User: The target is a DUF4258 domain-containing protein: MIYFQVKTPLGFFVSTTRAYWNRIITLKHPSMRGSEDNVQKTLSYPDEIRRSRQDKNVLLFYKRYGSIFICVVIRWHNNRGFIITTYKTTKIKEGESIWQK

The starting binder is a nanobody: QVQLVESGGGLVQAGGSLRLSCAASESLSKQLTYGWFRQAPGPEREFVATINLVFDRTYYRNSVKGRFTISRDNAKNTVYLQMNNMKPEDTAVYYCAATRGLTRDKAEEFAYWGQGTQVTVSS

Computed backbone of the complex, before any changes:
Amino acid sequence: MIYFQVKTPLGFFVSTTRAYWNRIITLKHPSMRGSEDNVQKTLSYPDEIRRSRQDKNVLLFYKRYGSIFICVVIRWHNNRGFIITTYKTTKIKEGESIWQK
Amino acid sequence: QVQLVESGGGLVQAGGSLRLSCAASESLSKQLTYGWFRQAPGPEREFVATINLVFDRTYYRNSVKGRFTISRDNAKNTVYLQMNNMKPEDTAVYYCAATRGLTRDKAEEFAYWGQGTQVTVSS
């Protein structure tokens, strides 16, 4: 069951489920609890999109929020994206840039 | 603002082969999807083939699957369409197109277009 879904500037939709979002905020990155709106904005209006150097089916969406970035990591499959993880960071270090605002 | 220039069109007999080239004025990596569309007499450009450079995925119109192959050469900034076992219904002006999106087959999602090259298949 889809919790939320947004269209990215690359033209495909990215989604997550309630269950998987709960795994992210309870097990992976508790600091992202309550950040659903910012995650959706990061996917819809990123400042930069990068392709992971370690998994070519993975994209990283970055958007600046003051002194930090939110990164949303998605796996692309069959012209759809699924959120793998999301976190806050002070630097953009991973991936090859493929799209800039 | 990439510029795209097609070449390699011409006259070929049915069953023959032809390779189209699309030279880009900048690195292919500046766009995410390249494609070939064609237009016979009529108002709309018909999807032929696209290649997604981020995930190396190719998509083909059903009527050309197995006969046509889209490919690229990053060093030459060129995208190709190899057309084998050509049929009279393949006769058209062929257009190269590019976009910063990841799309399959929708002409309206492509931002940059070449001028076209005529391909004519005789019986």

Where do they meet?

Advisor: The site is mostly strand, including target F12, R51, L59, W76 and I98 to Q100, with loop residues L10, N57 and N79. Numbering is sequential along each chain, with no antibody scheme.

Binder L32 in CDR1 rests on target L10. In CDR2, V54 touches target I98 and hydrogen-bonds through its backbone to R51, while F55 lies against target K56, N57, L59 and W76. In CDR3, R100 hydrogen-bonds to the backbone of target Q100, and L102 covers target L10 and F12, sharing a backbone hydrogen bond with L10. All structures and binding effects here are computed, not measured.

User: With F to S at position 55 and R to Q at position 100, how does the binder compare with the start?

Advisor: It is predicted to bind worse. The changes remove the ring against target W76 and the arginine that reaches target Q100. No reliable pose emerges, and their effects cannot be separated.

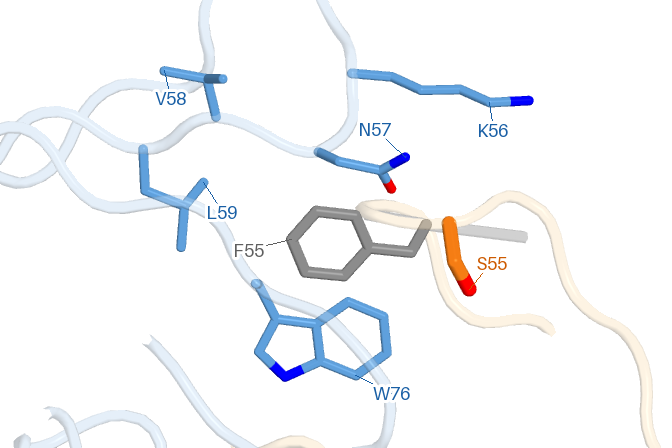
F to S at position 55, with the old side chain gray, the new one orange, and target K56, N57, L59 and W76 blue. Only one of the repeated predictions is pictured each time, with dashes for its possible hydrogen bonds; the description keeps to bonds found in a majority of the models.

User: What does F to V at position 55 do to affinity?

Advisor: It reduces predicted affinity, leaving the pose uncertain. Valine is hydrophobic but probably too short to span target L59 and W76 as the ring does.

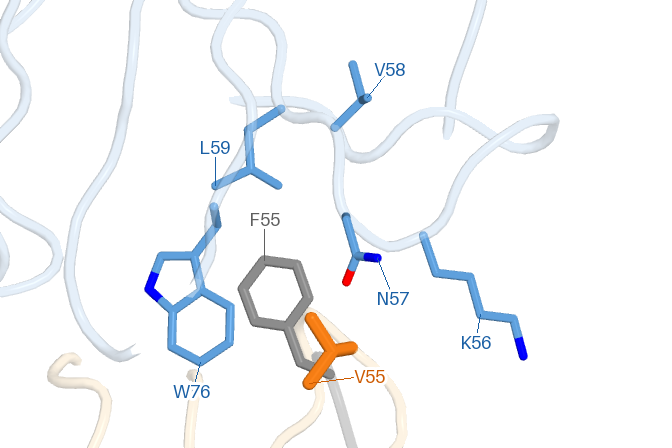
F to V at position 55, near target K56, N57, L59 and W76.

User: Would R to I at position 104 strengthen the grip?

Advisor: Yes, predicted binding strengthens greatly, and this becomes the running best. In CDR3, the arginine grazes target N78 and N79, and isoleucine grazes only N79. Elsewhere, binder R57 gains a hydrogen bond to target N57. Shedding a long, charged side chain may let the binder settle better, but the local contacts hardly explain so large a gain.

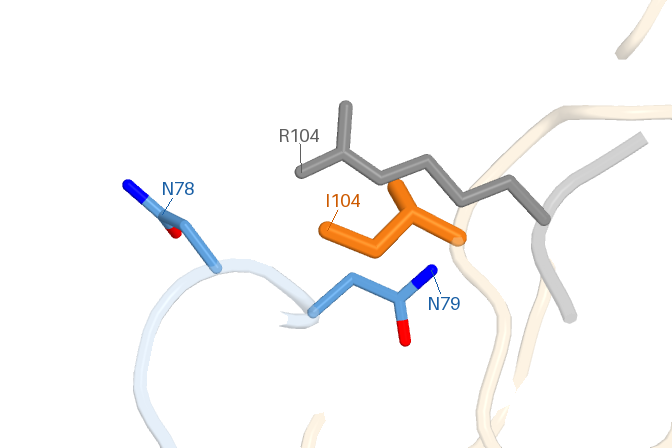
R to I at position 104, near target N78 and N79.

User: Following L to F at position 32, how does it compare with the running best?

Advisor: It is predicted to bind far worse. Binder L32 now sits against target L10 and I98. Phenylalanine yields no dependable pose, perhaps because its rigid ring fits poorly there.

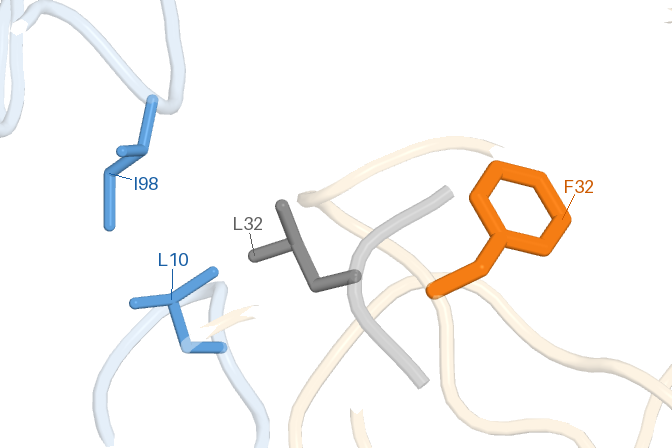
L to F at position 32, near target L10 and I98.

User: How does N to A at position 52 affect affinity?

Advisor: Computed affinity drops sharply, with no clear pose. This CDR2 asparagine only brushes target W76, so direct contact does not explain the loss. It may help shape its own loop.

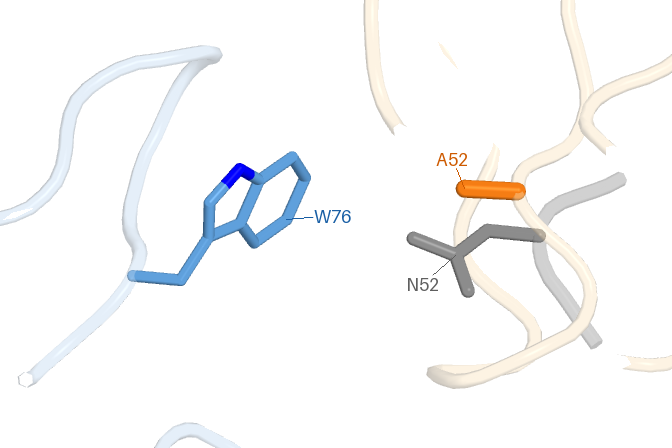
N to A at position 52, near target W76.

User: Would L to F at position 32 with N to Q at position 52 tighten binding?

Advisor: No, the modelled grip is far weaker. The binder cannot be placed reliably, so what replaces the contacts with target L10, I98 and W76 is unknown. Phenylalanine is already harmful alone, which leaves glutamine's effect open.

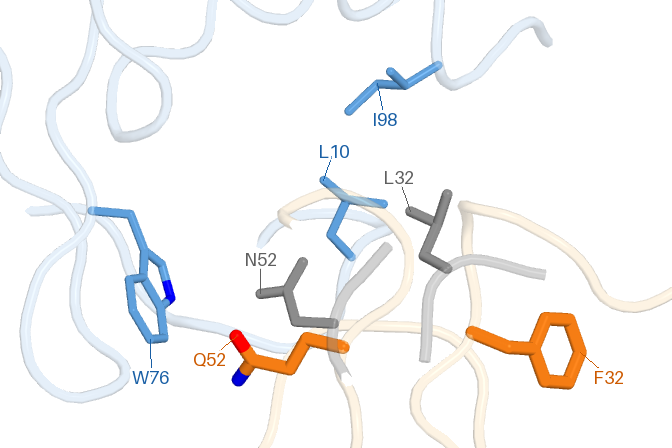
L to F at position 32 and N to Q at position 52, near target L10, W76 and I98.

User: After R to V at position 100, how does the design compare?

Advisor: It is expected to bind far worse. In the running best, the arginine lightly touches target L10, W99 and Q100, whereas valine only brushes L10. Reach may matter, though such faint contacts explain little of the drop.

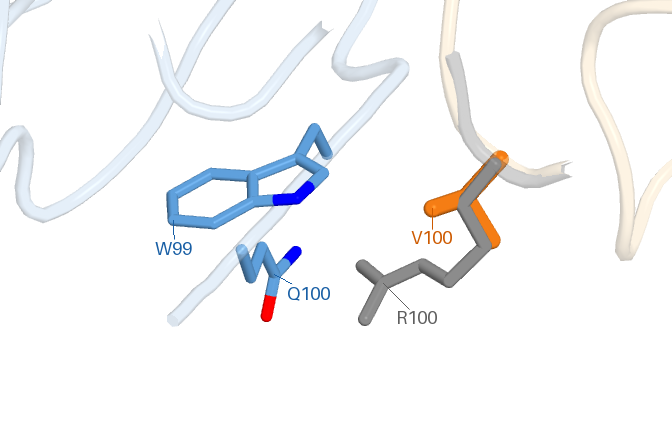
R to V at position 100, near target W99 and Q100.

User: What does F to L at position 55 do to affinity?

Advisor: It greatly reduces predicted affinity and leaves the pose unresolved. The ring lies against target R51, N57, L59 and W76. Since even leucine falls short, this patch seems to favor a flat aromatic face.

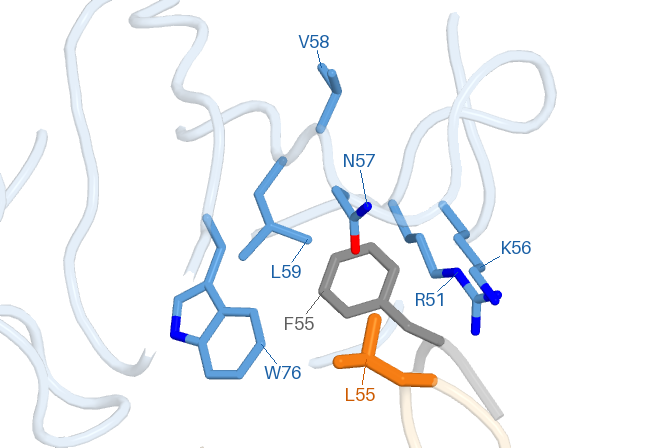
F to L at position 55, near target R51, N57, L59 and W76.

User: Would F to N at position 55 with Y to S at position 59 strengthen the hold?

Advisor: No, the predicted hold is much weaker. Asparagine meets target K56 and W76 but misses R51, N57 and L59, and serine loses the CDR2 tyrosine's glancing contact with W76. Binder V54 also leaves target I98, and binder R57 loses its hydrogen bond, suggesting that the pair loosens CDR2.

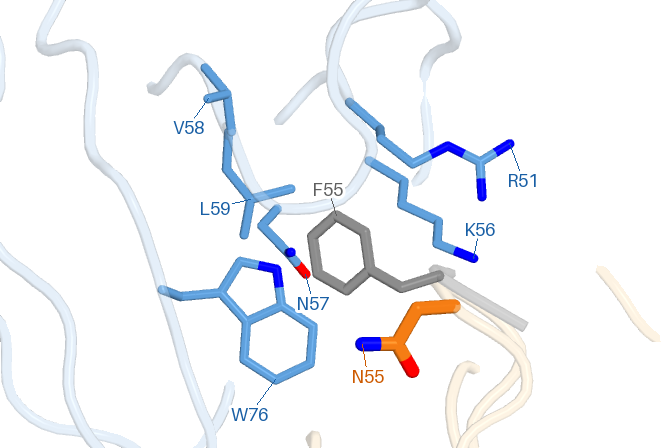
F to N at position 55, near target R51, K56, N57, L59 and W76.

User: How does binding compare following L to E at position 102?

Advisor: It is predicted to be far worse, with no trustworthy pose. The leucine nestles among target L10, F12 and W76, where burying a carboxylate is probably costly.

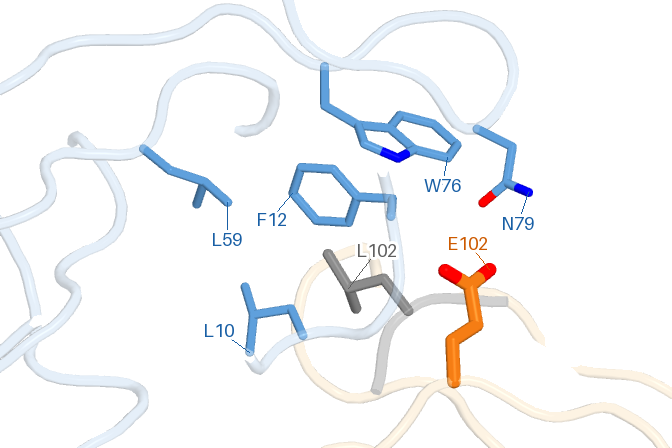
L to E at position 102, near target L10, F12, L59 and W76.

User: And what does L to K at position 102 do to affinity?

Advisor: Computed affinity falls steeply, again without a settled pose. With both charges disfavored, target L10, F12 and W76 appear to need a nonpolar partner.

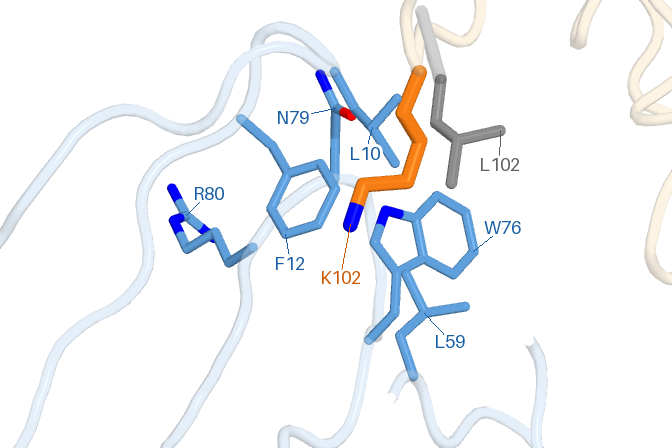
L to K at position 102, laid onto the earlier design's pose near target L10, F12 and W76.

User: Would R to D at position 100 with L to K at position 102 improve the grip?

Advisor: No, the modelled grip is far weaker, and the pose is uncertain. The pair reverses the charge near target W99 and puts one near F12. Lysine alone causes a large loss, so aspartate's share is unknown.

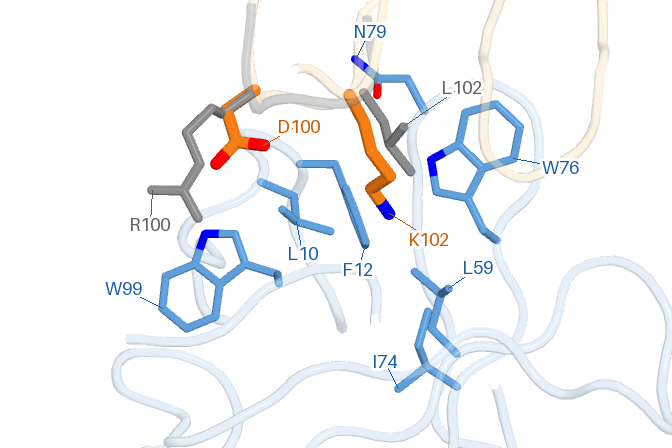
R to D at position 100 and L to K at position 102, laid onto the earlier design's pose near target L10, F12, W76 and W99.

User: With T to I at position 103 and E to Q at position 109, how does the binder compare?

Advisor: It is predicted to bind better, and both CDR3 changes join I104 in the running best. The threonine only skims target N79, while isoleucine rests on target G11. The glutamate has no lasting contact, while glutamine, whose amide can donate a hydrogen bond, forms one with the G11 backbone. Either change or both could be responsible.

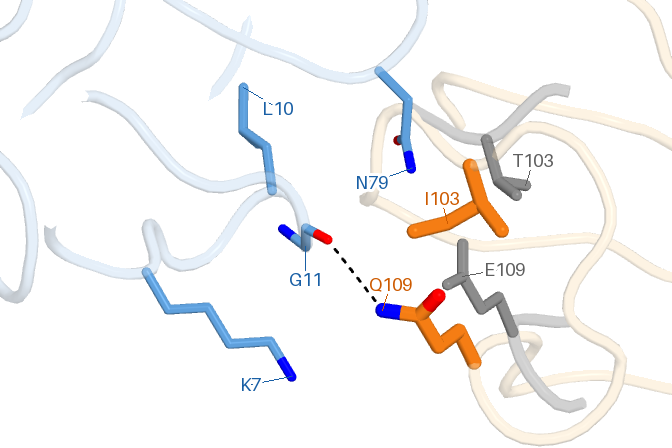
T to I at position 103 and E to Q at position 109, near target K7, L10, G11 and N79.

User: What happens to affinity with L to M at position 102?

Advisor: Predicted affinity rises, making this the running best. Methionine keeps the backbone hydrogen bond with target L10 and the contacts with L10, F12 and W76, and also reaches target L59. Its longer, flexible chain probably fills the patch better. The gain comes even though binder I104 loses contact with target N78 and binder Q109 loses its bond to G11.

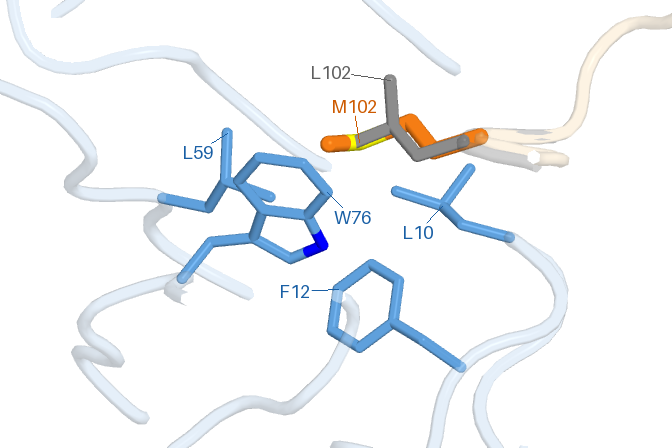
L to M at position 102, near target L10, F12, L59 and W76.

User: Would L to F at position 32 strengthen this version's grip?

Advisor: No, predicted binding weakens greatly. Leucine leans on target I98, but phenylalanine finds no stable contact. Binder K30 gains a salt bridge with target E96 yet nears the like charge of target R51, against which binder V54 no longer rests. The ring seems to shift this edge of the interface.

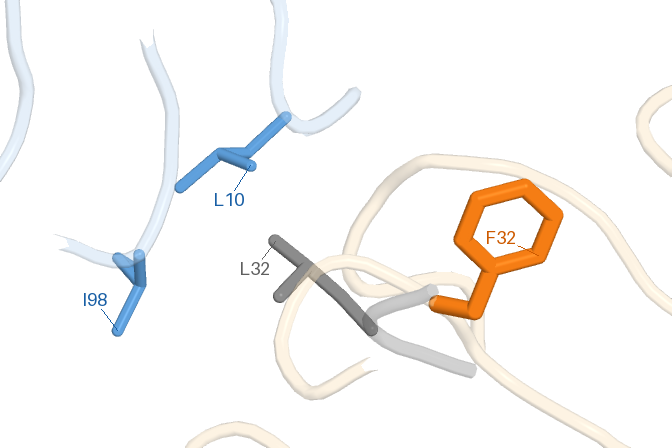
L to F at position 32, beside target L10 and I98.

User: Following G to T at position 101, how does the design compare?

Advisor: It is expected to bind worse. This CDR3 glycine hardly meets target L10, and threonine sits against it, so the contacts do not explain the loss. A branched side chain may restrict a backbone shape that glycine allows.

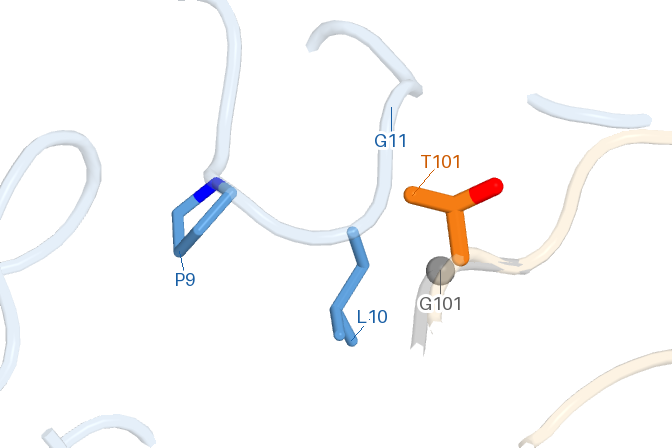
G to T at position 101, near target P9, L10 and G11.

User: What do Q to F at position 31 and G to V at position 101 do to affinity?

Advisor: They reduce predicted affinity. Position 31 in CDR1 makes no consistent contact either way. Valine presses on target L10 and G11, and the backbone of binder M102 gains a hydrogen bond to target N79. However, binder L32 leaves target I98, and binder R100 loses target W99 and Q100. Bulk at 101 may displace the loop, though neither change is isolated.

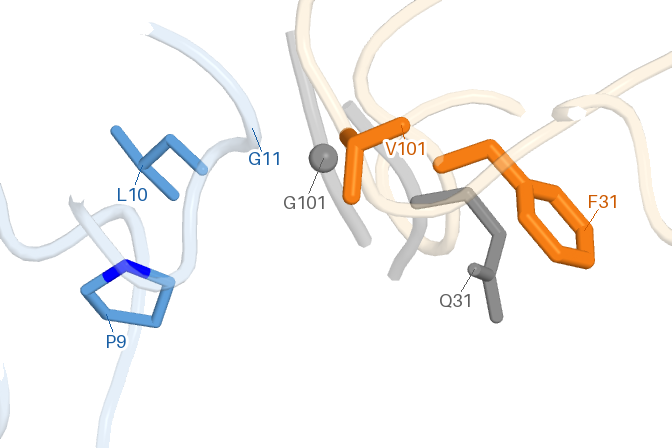
Q to F at position 31 and G to V at position 101, with target P9, L10 and G11.

User: Which design is best overall?

Advisor: It combines L to M at position 102, T to I at position 103, R to I at position 104 and E to Q at position 109. It is predicted to bind far better than the start, with a confidently modelled interface.

Its sequence is: QVQLVESGGGLVQAGGSLRLSCAASESLSKQLTYGWFRQAPGPEREFVATINLVFDRTYYRNSVKGRFTISRDNAKNTVYLQMNNMKPEDTAVYYCAATRGMIIDKAEQFAYWGQGTQVTVSS

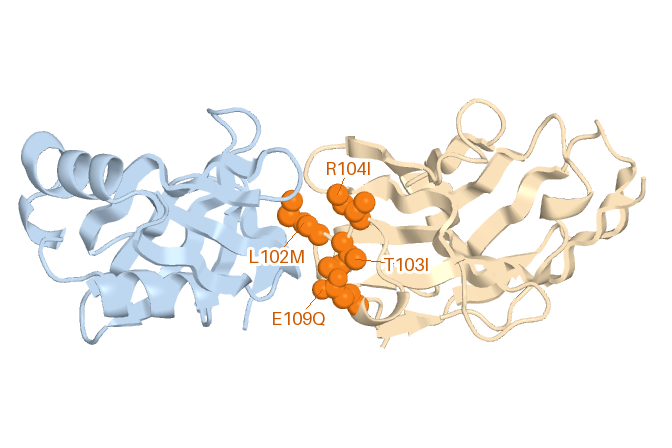
The whole final complex, with the target pale blue, the binder pale orange and the side chains that differ from the start as orange spheres.

User: What does this target want from a binder?

Advisor: The predictions favor two hydrophobic anchors: aromatic F55 against target R51, N57, L59 and W76, and flexible, nonpolar M102 against target L10, F12, L59 and W76. Around them, binder L32 and V54 cover target I98, long R100 reaches target W99 and Q100, and the backbones of V54 and M102 supply hydrogen bonds. Isoleucine is strongly preferred to arginine at 104, beside target N79, while I103 and Q109 are supported only as a pair.

The predictions also favor keeping binder N52 and G101 despite their faint contacts, and avoiding charge at 102, smaller nonaromatic residues at 55, valine at 100 and phenylalanine at 32.